The target is a glyoxalase/bleomycin resistance/dioxygenase family protein from a Gammaproteobacteria bacterium. Its site is an exposed β-strand, together with the helix and loop leading into it, a neighbouring strand and the C-terminal tail.

Target sequence: MKLHLSLSVNDFDASVAFYSRLFRLEPKVLKDGYAKWDVEEPPVNFAIEQGAGTQGVDHLGIQADSDEELDELASRVRESGQPFLDVERLDCCHARMDKAWVKGMADEKWEVFLTHRHDLEEYGETQGEALSAL

The starting design, an 89-residue minibinder: GKKYKSLKIRMFIKEKPSEKAKKEAKESYVKFVKNLKNLDELAELIEKDFEKVVEEYKNKNGYTVYEIDAKNLPEKIKEKLVEEVEKLQ

Predicted structure:
């Protein structure tokens, strides 16, 4: 498991430069208006996105690295007793939660998700011949 | 095109259903949906017609489950919910 942070920033290029220096890393993903660092110590998936309004934390998250980790996180979300958004994508082979969104006590958004499904789409990788046209 | 096999808003309660539990669930749902933004019509539907929109059932682990399934929403409200979920991606 690793922590995920996503920020909305209005000066994207300056922000890329700042966070690259702060982490002493180049972004693993760099697209127009989107950047992501895979920080190893501590384990963090850190992302920024170009915004045009209020800057700040768009959402937080916990990233699972296996189906077992996702099942554990799903149990924590269910046991919270709070409403959550349960998303199951068509390209998922499980009849379980692929992603959940839950609200924190400060009204911040928490995303719970599995790495492989999210990262594969973001990088544009093909999952094989079993995938139908989306 | 379709991107989702299912899209649900769920809430799991260990306790038996009661009028107090339903009232608390309704308040929590409205607050959650309003926090997602641009879903005021869904929030109003939940406030006005909770028992019509929210299914109540018990799962095999003993939880009472309150569930909104997007497929059962009025089409315009469903479309807005799908749009807001796509923005979260």
């Amino acid at each position: 498991m690793k922590l995920h942070l996503s920020l909305s920033v209005n000066d994207f290029d300056a922000s890329v430069a700042f966070y690259s220096r702060l982490f002493r890393l180049e972004p693993k993903v760099l697209k127009d208006g989107y950047a992501k660092w895979d920080v190893e110590e501590p384990p963090v998936n850190f992302a920024i996105e170009q915004g045009a309004g209020t800057q700040g934390v768009d959402h937080l998250g916990i990233q699972a690295d296996s189906d077992e980790e996702l099942d554990e996180l799903a149990s924590r979300v269910r046991e919270s007793g709070q409403p959550f958004l349960d998303v199951e994508r068509l390209d998922c082979c499980h009849a379980r939660m692929d992603k959940a969104w839950v609200k924190g006590m400060a009204d911040e958004k928490w995303e719970v998700f599995l790495t492989h499904r999210h990262d594969l789409e973001e990088y544009g990788e093909t999952q094989g011949e079993a995938l139908s046209a989306l | 095109g379709k991107k989702y096999k299912s899209l649900k808003i769920r809430m799991f309660i260990k306790e038996k259903p009661s009028e107090k539990a339903k009232k608390e669930a309704k308040e929590s749902y409205v607050k959650f949906v309003k926090n997602l933004k641009n879903l005021d019509e869904l929030a109003e539907l939940i406030e006005k017609d909770f028992e019509k929109v929210v299914e109540e059932y018990k799962n095999k682990n003993g939880y009472t489950v309150y569930e909104i399934d997007a497929k059962n929403l009025p089409e315009k409200i469903k479309e807005k919910l799908v749009e807001e979920v796509e923005k979260l991606q």

All structures and binding changes described here are computational predictions, not observations. The binder's first strand pairs with target Phe84 to Glu88, flanked by the binder's first and third helices. Each step makes substitutions in the parent sequence, the best binder so far, and is judged against it.

The first step, K8R/F12Q/F32A, is predicted to loosen the binder's hold greatly. In the parent, binder Phe12 rests against target Arg78 and Phe84, and binder Phe32 covers target Pro83, Phe84, Leu85 and Trp101. The variant has no reliable bound structure, plausibly because glutamine and alanine cannot replace the nonpolar surface of those rings.

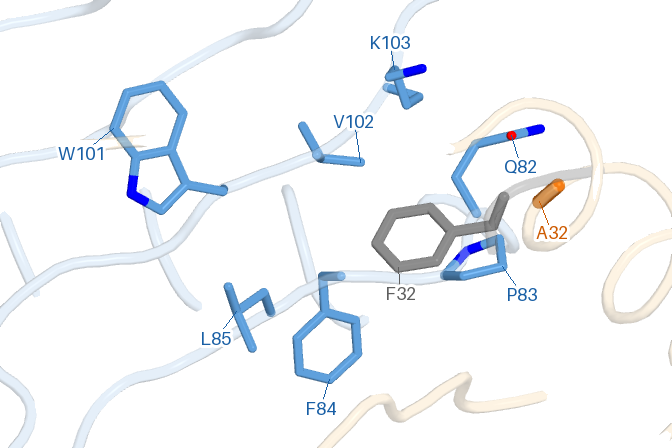
F32A beside target Pro83, Phe84, Leu85 and Trp101, with the old side chain gray, the new one orange and target residues blue. These views use one predicted model apiece and draw its polar contacts as dashes; the text goes by what most predictions agree on, which may be fewer bonds.

The modelled grip of the S6D/F12L variant is far weaker. Binder Asp6 keeps the backbone pairing with target Glu88 but loses serine's additional hydrogen bond, and its negative charge may repel the glutamate. Binder Leu12 still meets target Arg78 and Phe84, while binder Lys3 and Lys5 lose their backbone bonds to the target.

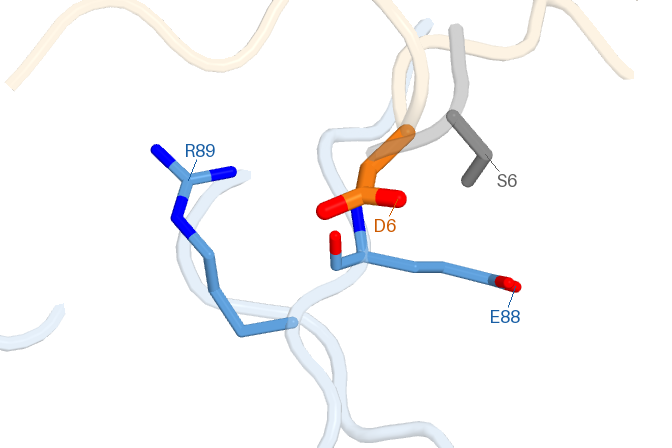
S6D beside target Glu88 and Arg89.

Predicted affinity after K8R/I9T/R10F is sharply reduced. Lys8 and Arg10 of the binder's strand pair with the backbone of target Asp86 and Phe84, and Arg10 also forms a salt bridge to Asp86, which phenylalanine cannot do. Binder Ile9 only grazes the target, so threonine there may instead disturb the fold. No dependable complex emerges.

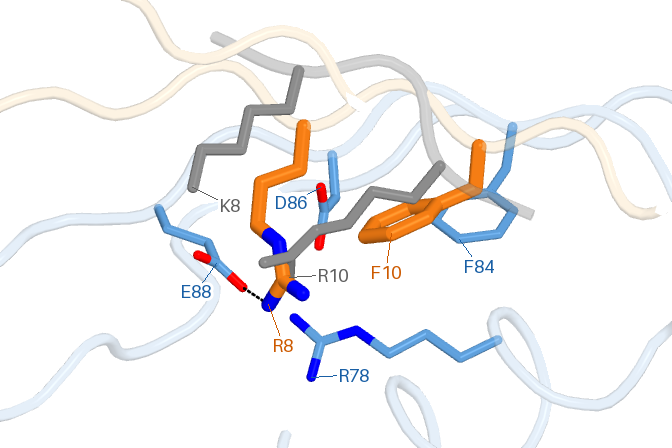
R10F and K8R near target Phe84, Asp86 and Glu88.

K5S/R10Y/F32L is expected to make the binder much less potent at binding. Binder Lys5 and Arg10 offer positive charges to target Glu88 and Asp86. Both charges go, along with the ring at binder position 32, and the variant cannot be placed with confidence.

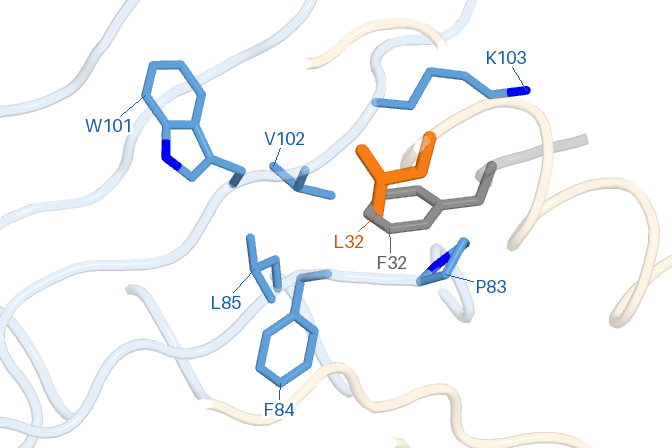
F32L beside target Pro83, Phe84, Leu85 and Trp101.

For L7Q/R10V/F32M, the computed result is a large loss. Glutamine puts a polar group where binder Leu7 lies against target Leu85, valine cannot form the bridge to target Asp86, and methionine lacks the flat face of binder Phe32. Any of these could explain the uncertain binding mode.

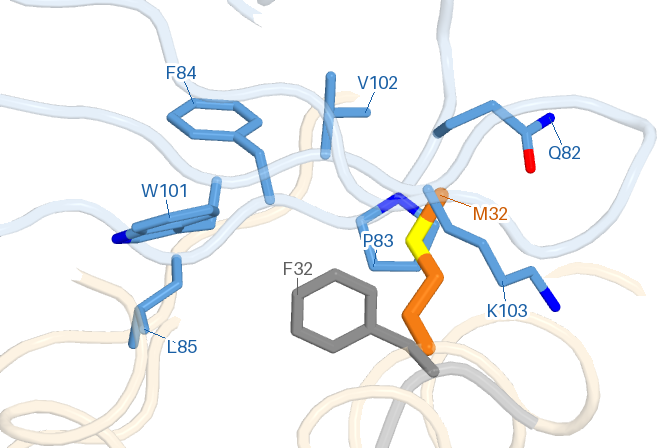
F32M superposed on the parent complex, near target Pro83, Phe84, Leu85 and Trp101.

With Y4D/R10L/K31D, the predicted hold is far looser. Binder Tyr4 lies on target Val87 and Arg89, whereas binder Lys31 merely brushes target Lys103. The variant trades a ring and positive charges for aspartates and a leucine, probably a poor match for an acidic target strand, and no credible complex results.

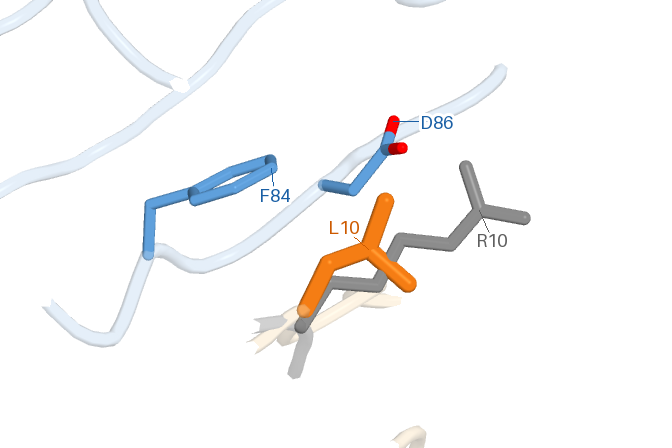
R10L superposed on the parent complex, near target Phe84 and Asp86.

The grip of R10F/Y29L/F32W is predicted to loosen. Binder Phe10 preserves the strand pairing and packing but not the salt bridge, and binder Leu29 touches target Pro83 as tyrosine did. Binder Trp32 hydrogen-bonds to the Pro83 backbone but gives up target Trp101. R10F thus permits a bound structure, though the variant still ranks below its parent.

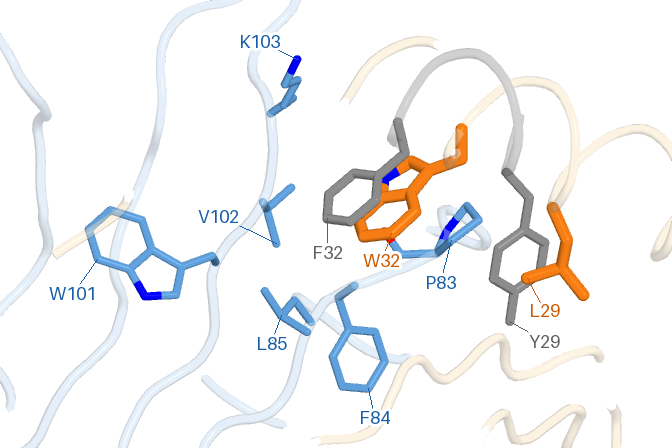
F32W and Y29L near target Pro83, Phe84, Leu85 and Trp101.

Computed affinity improves with F12Y/L81F/V82I. Binder Tyr12 retains the contacts with target Arg78 and Phe84. In the binder's third helix, positions 81 and 82 previously made no lasting contact; now Phe81 reaches target Leu85 and Ile82 reaches target Leu134. Wider nonpolar coverage is a likely explanation, though no substitution is tested alone. Binder Ser6 exchanges its additional hydrogen bond to target Glu88 for packing, so that bond appears dispensable. This variant becomes the parent sequence.

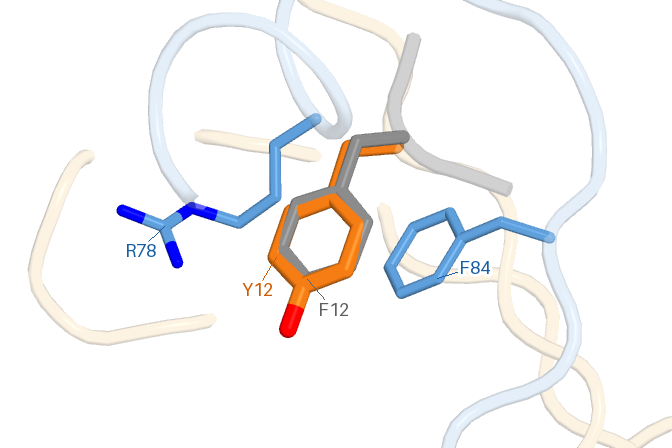
F12Y beside target Arg78 and Phe84.

S28G/F32Y is expected to bind less well. Binder Ser28 and Phe32 both rest on target Pro83, but neither replacement keeps a steady contact, and the binder sits differently. Glycine may weaken the helix, and tyrosine's hydroxyl may be awkward on a largely nonpolar patch.

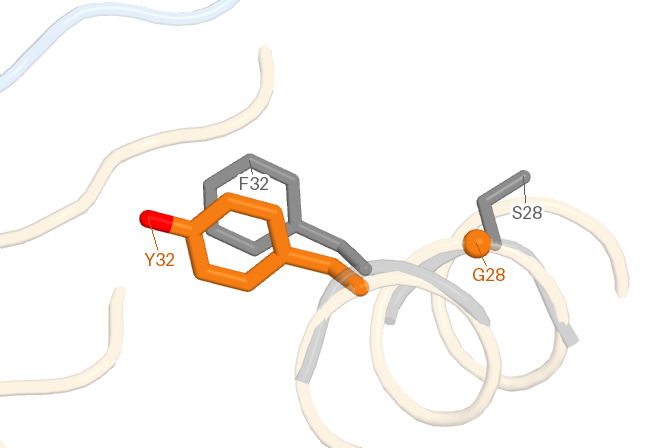
F32Y and S28G, with the parent binder superposed on the variant.

The prediction for Y29S/A70G is a heavy loss. Binder Tyr29 and Ala70 only skim target Pro83 and Leu134, so their contacts hardly explain it. The smaller side chains may undermine the binder's own structure: it shifts, and its Lys5 and Ser6 no longer pack against target Glu88.

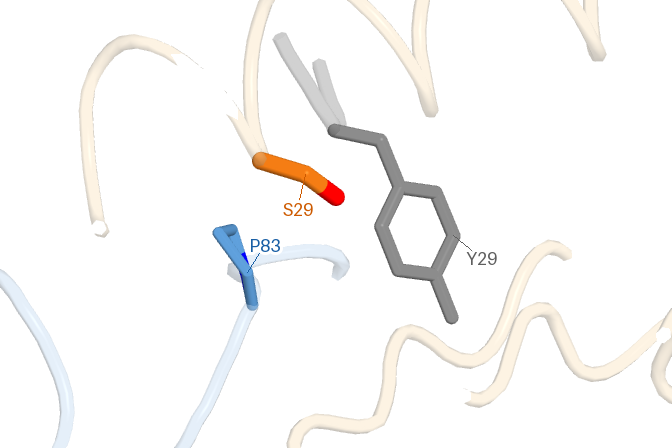
Y29S beside target Pro83.

M11F/S28Q loosens the modelled hold. Binder Met11 lies over target Gly81 and Pro83, whereas Phe11 covers Pro83, Phe84 and Leu85, and binder Gln28 loses serine's close contact with Pro83. The binder adopts another orientation, suggesting that the added bulk does not fit the original one.

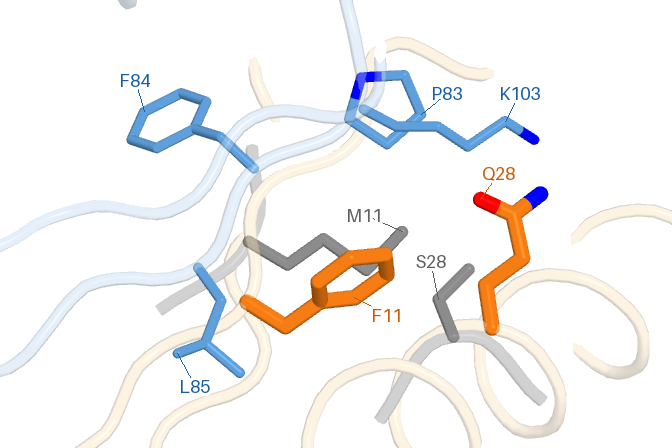
M11F and S28Q near target Pro83, Phe84, Leu85 and Lys103, with the parent binder superposed on the variant.

The predicted grip of K5P/F32Y/L88R is much weaker. Proline lacks the backbone NH used in strand pairing, at a binder position that bonds to target Glu88. Arginine puts a charge where binder Leu88 meets target Trp101, and position 32 again gains a hydroxyl. No trustworthy complex is found.

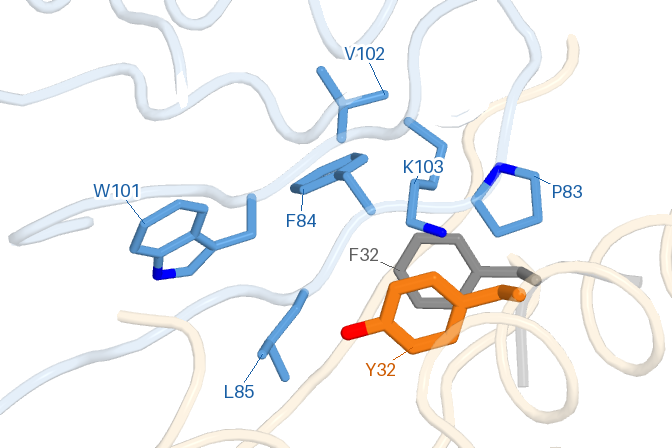
F32Y superposed on the parent complex, near target Pro83, Phe84, Leu85 and Lys103.

Predicted affinity after K3E/I82T is essentially unchanged, and the parent is kept. Binder position 3 loses its backbone bond to target Leu90, and position 82 its contact with target Leu134. The salt bridge to target Glu88 passes from binder Lys5 to Arg10. These peripheral contacts seem replaceable.

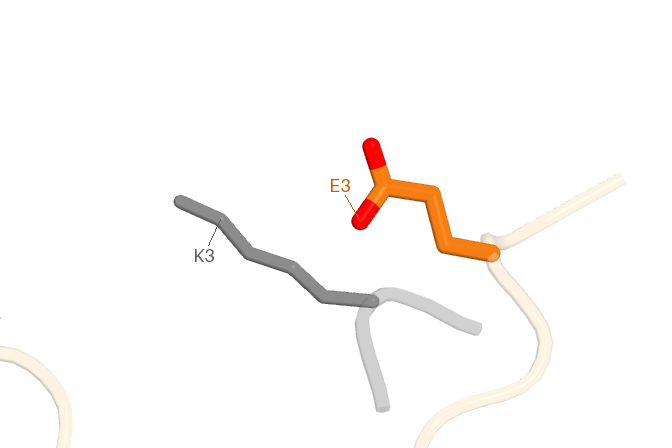
K3E, with the parent binder superposed on the variant.

S28R/N35S is expected to make the binder more potent at binding. Binder Arg28 keeps the packing on target Pro83 and is long enough to hydrogen-bond to the backbone of target Gly81. Binder Asn35 was bonded to target Asp107; Ser35 bonds instead to target Lys103, through its backbone as well. Together they may secure the helix on either side of binder Phe32. Both substitutions are carried forward.

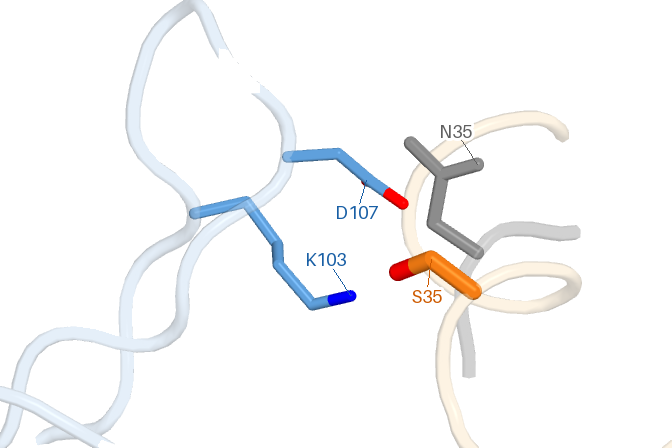
N35S beside target Lys103 and Asp107.

The computed outcome of I9G/K71H/F81Y is a large loss. Binder Ile9 has little target contact, but glycine is a poor strand former and may destabilize the pairing segment. The other substitutions alter binder Lys71, which lies on target Leu134, and add a hydroxyl where binder Phe81 meets target Leu85. The binding mode is left unresolved.

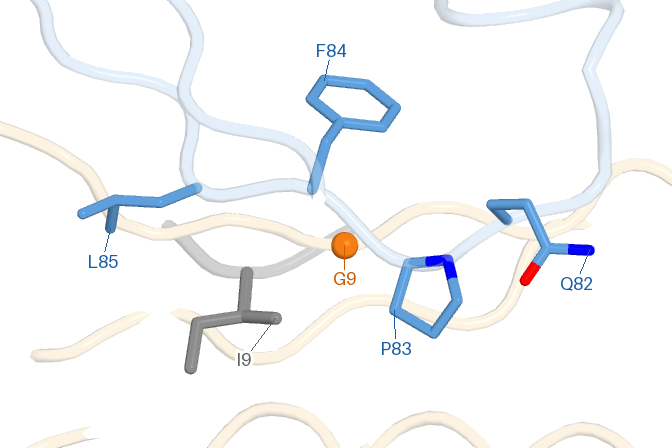
I9G superposed on the parent complex, near target Pro83, Phe84 and Leu85.

R10L/R28D greatly loosens the predicted hold. Binder Leu10 still touches target Phe84 but loses both the backbone bond to it and the bridge to target Asp86. Binder Asp28 forfeits the bond to target Gly81 and scarcely reaches Pro83. The binder shifts, and new contacts between its Phe32 and target Trp101 and Val102 do not compensate.

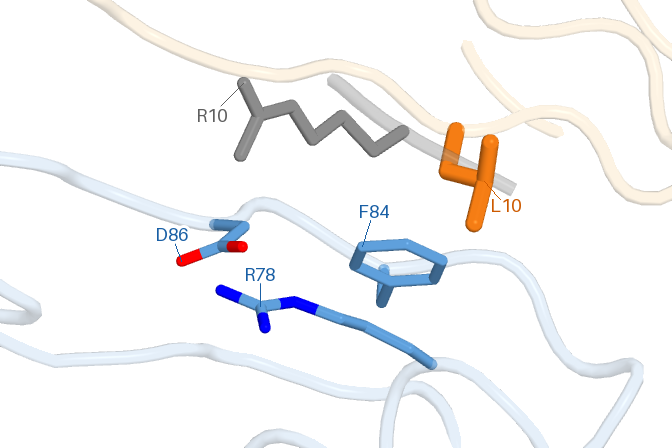
R10L beside target Arg78, Phe84 and Asp86.

The modelled grip of K8V/V85L/L88I weakens greatly. Binder Val8 still pairs with target Asp86, and binder position 85 still meets target Leu85. Binder Ile88 keeps target Trp101 but loses Lys109, while binder Lys3 and Tyr4 shed contacts. These modest changes do not readily explain so large a drop, although the lost positive charge may contribute.

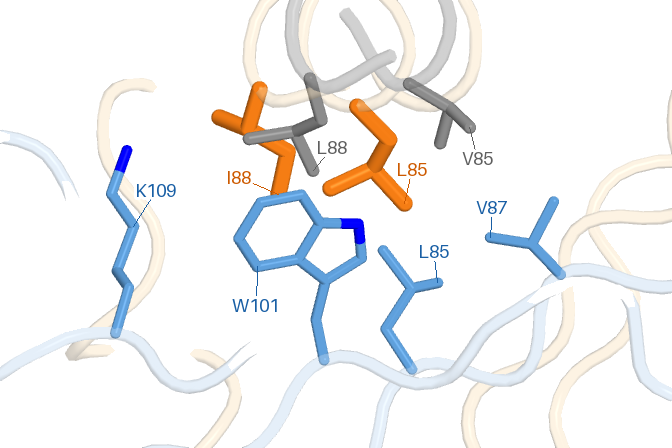
L88I and V85L near target Leu85, Val87, Trp101 and Lys109.

Computed affinity after L7M/V85F/E86R is about the same, so the parent stays. Binder Met7 gives up leucine's contact with target Val87, and binder Phe85 moves onto Val87 from target Leu85. Binder Arg86 reaches target Leu131, where glutamate had no steady partner. Gains and losses appear to cancel.

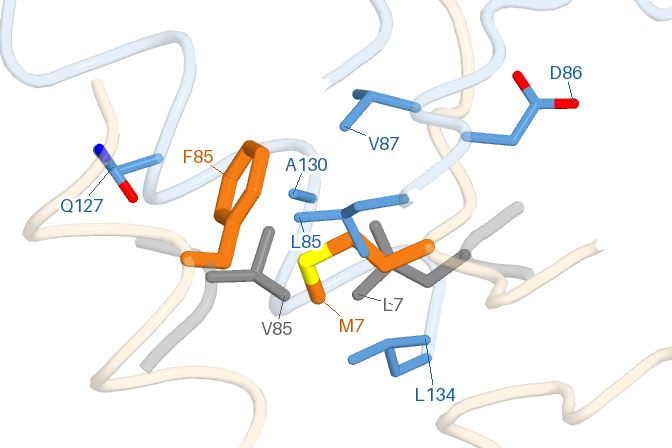
L7M and V85F near target Leu85, Asp86, Val87 and Leu134.

The best design carries F12Y/S28R/N35S/L81F/V82I. It is predicted to bind far better than the starting design, with a confidently modelled interface.

Final sequence: GKKYKSLKIRMYIKEKPSEKAKKEAKERYVKFVKSLKNLDELAELIEKDFEKVVEEYKNKNGYTVYEIDAKNLPEKIKEKFIEEVEKLQ

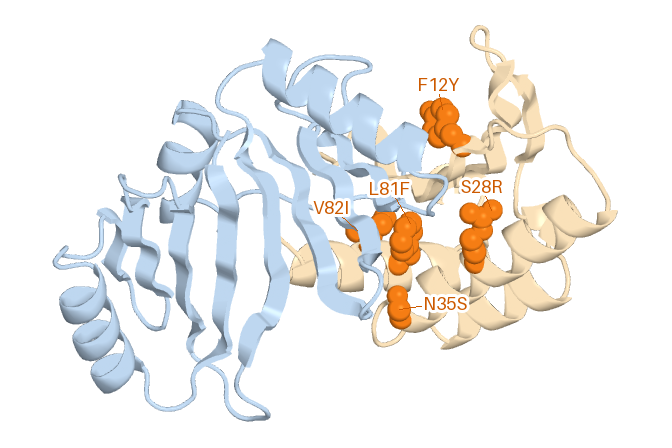
The final complex, with the target pale blue, the binder pale orange and side chains that differ from the start as orange spheres.

The predictions favor a binder that pairs an intact strand with target Phe84 to Glu88 and offers positive charge to its acidic residues, notably binder Arg10 opposite target Asp86. They favor an aromatic ring at binder position 12 against target Arg78 and Phe84, and phenylalanine at position 32 over target Pro83 to Leu85. Flanking that phenylalanine, the preferred combination is Arg28, reaching the backbone of target Gly81, and Ser35, bonding to target Lys103. From the binder's third helix, the target appears to want nonpolar side chains: Phe81 and Val85 on its Leu85, and Leu88 on its Trp101. Binder positions 3 and 82 look more tolerant.

Because substitutions come in groups, individual preferences remain inferences. Even so, every variant replacing binder Arg10 or Phe32 is predicted to bind worse. The predictions also disfavor proline or glycine in the pairing strand, aspartate facing the target's acidic edge, and drastic trimming of side chains that may support the binder's fold.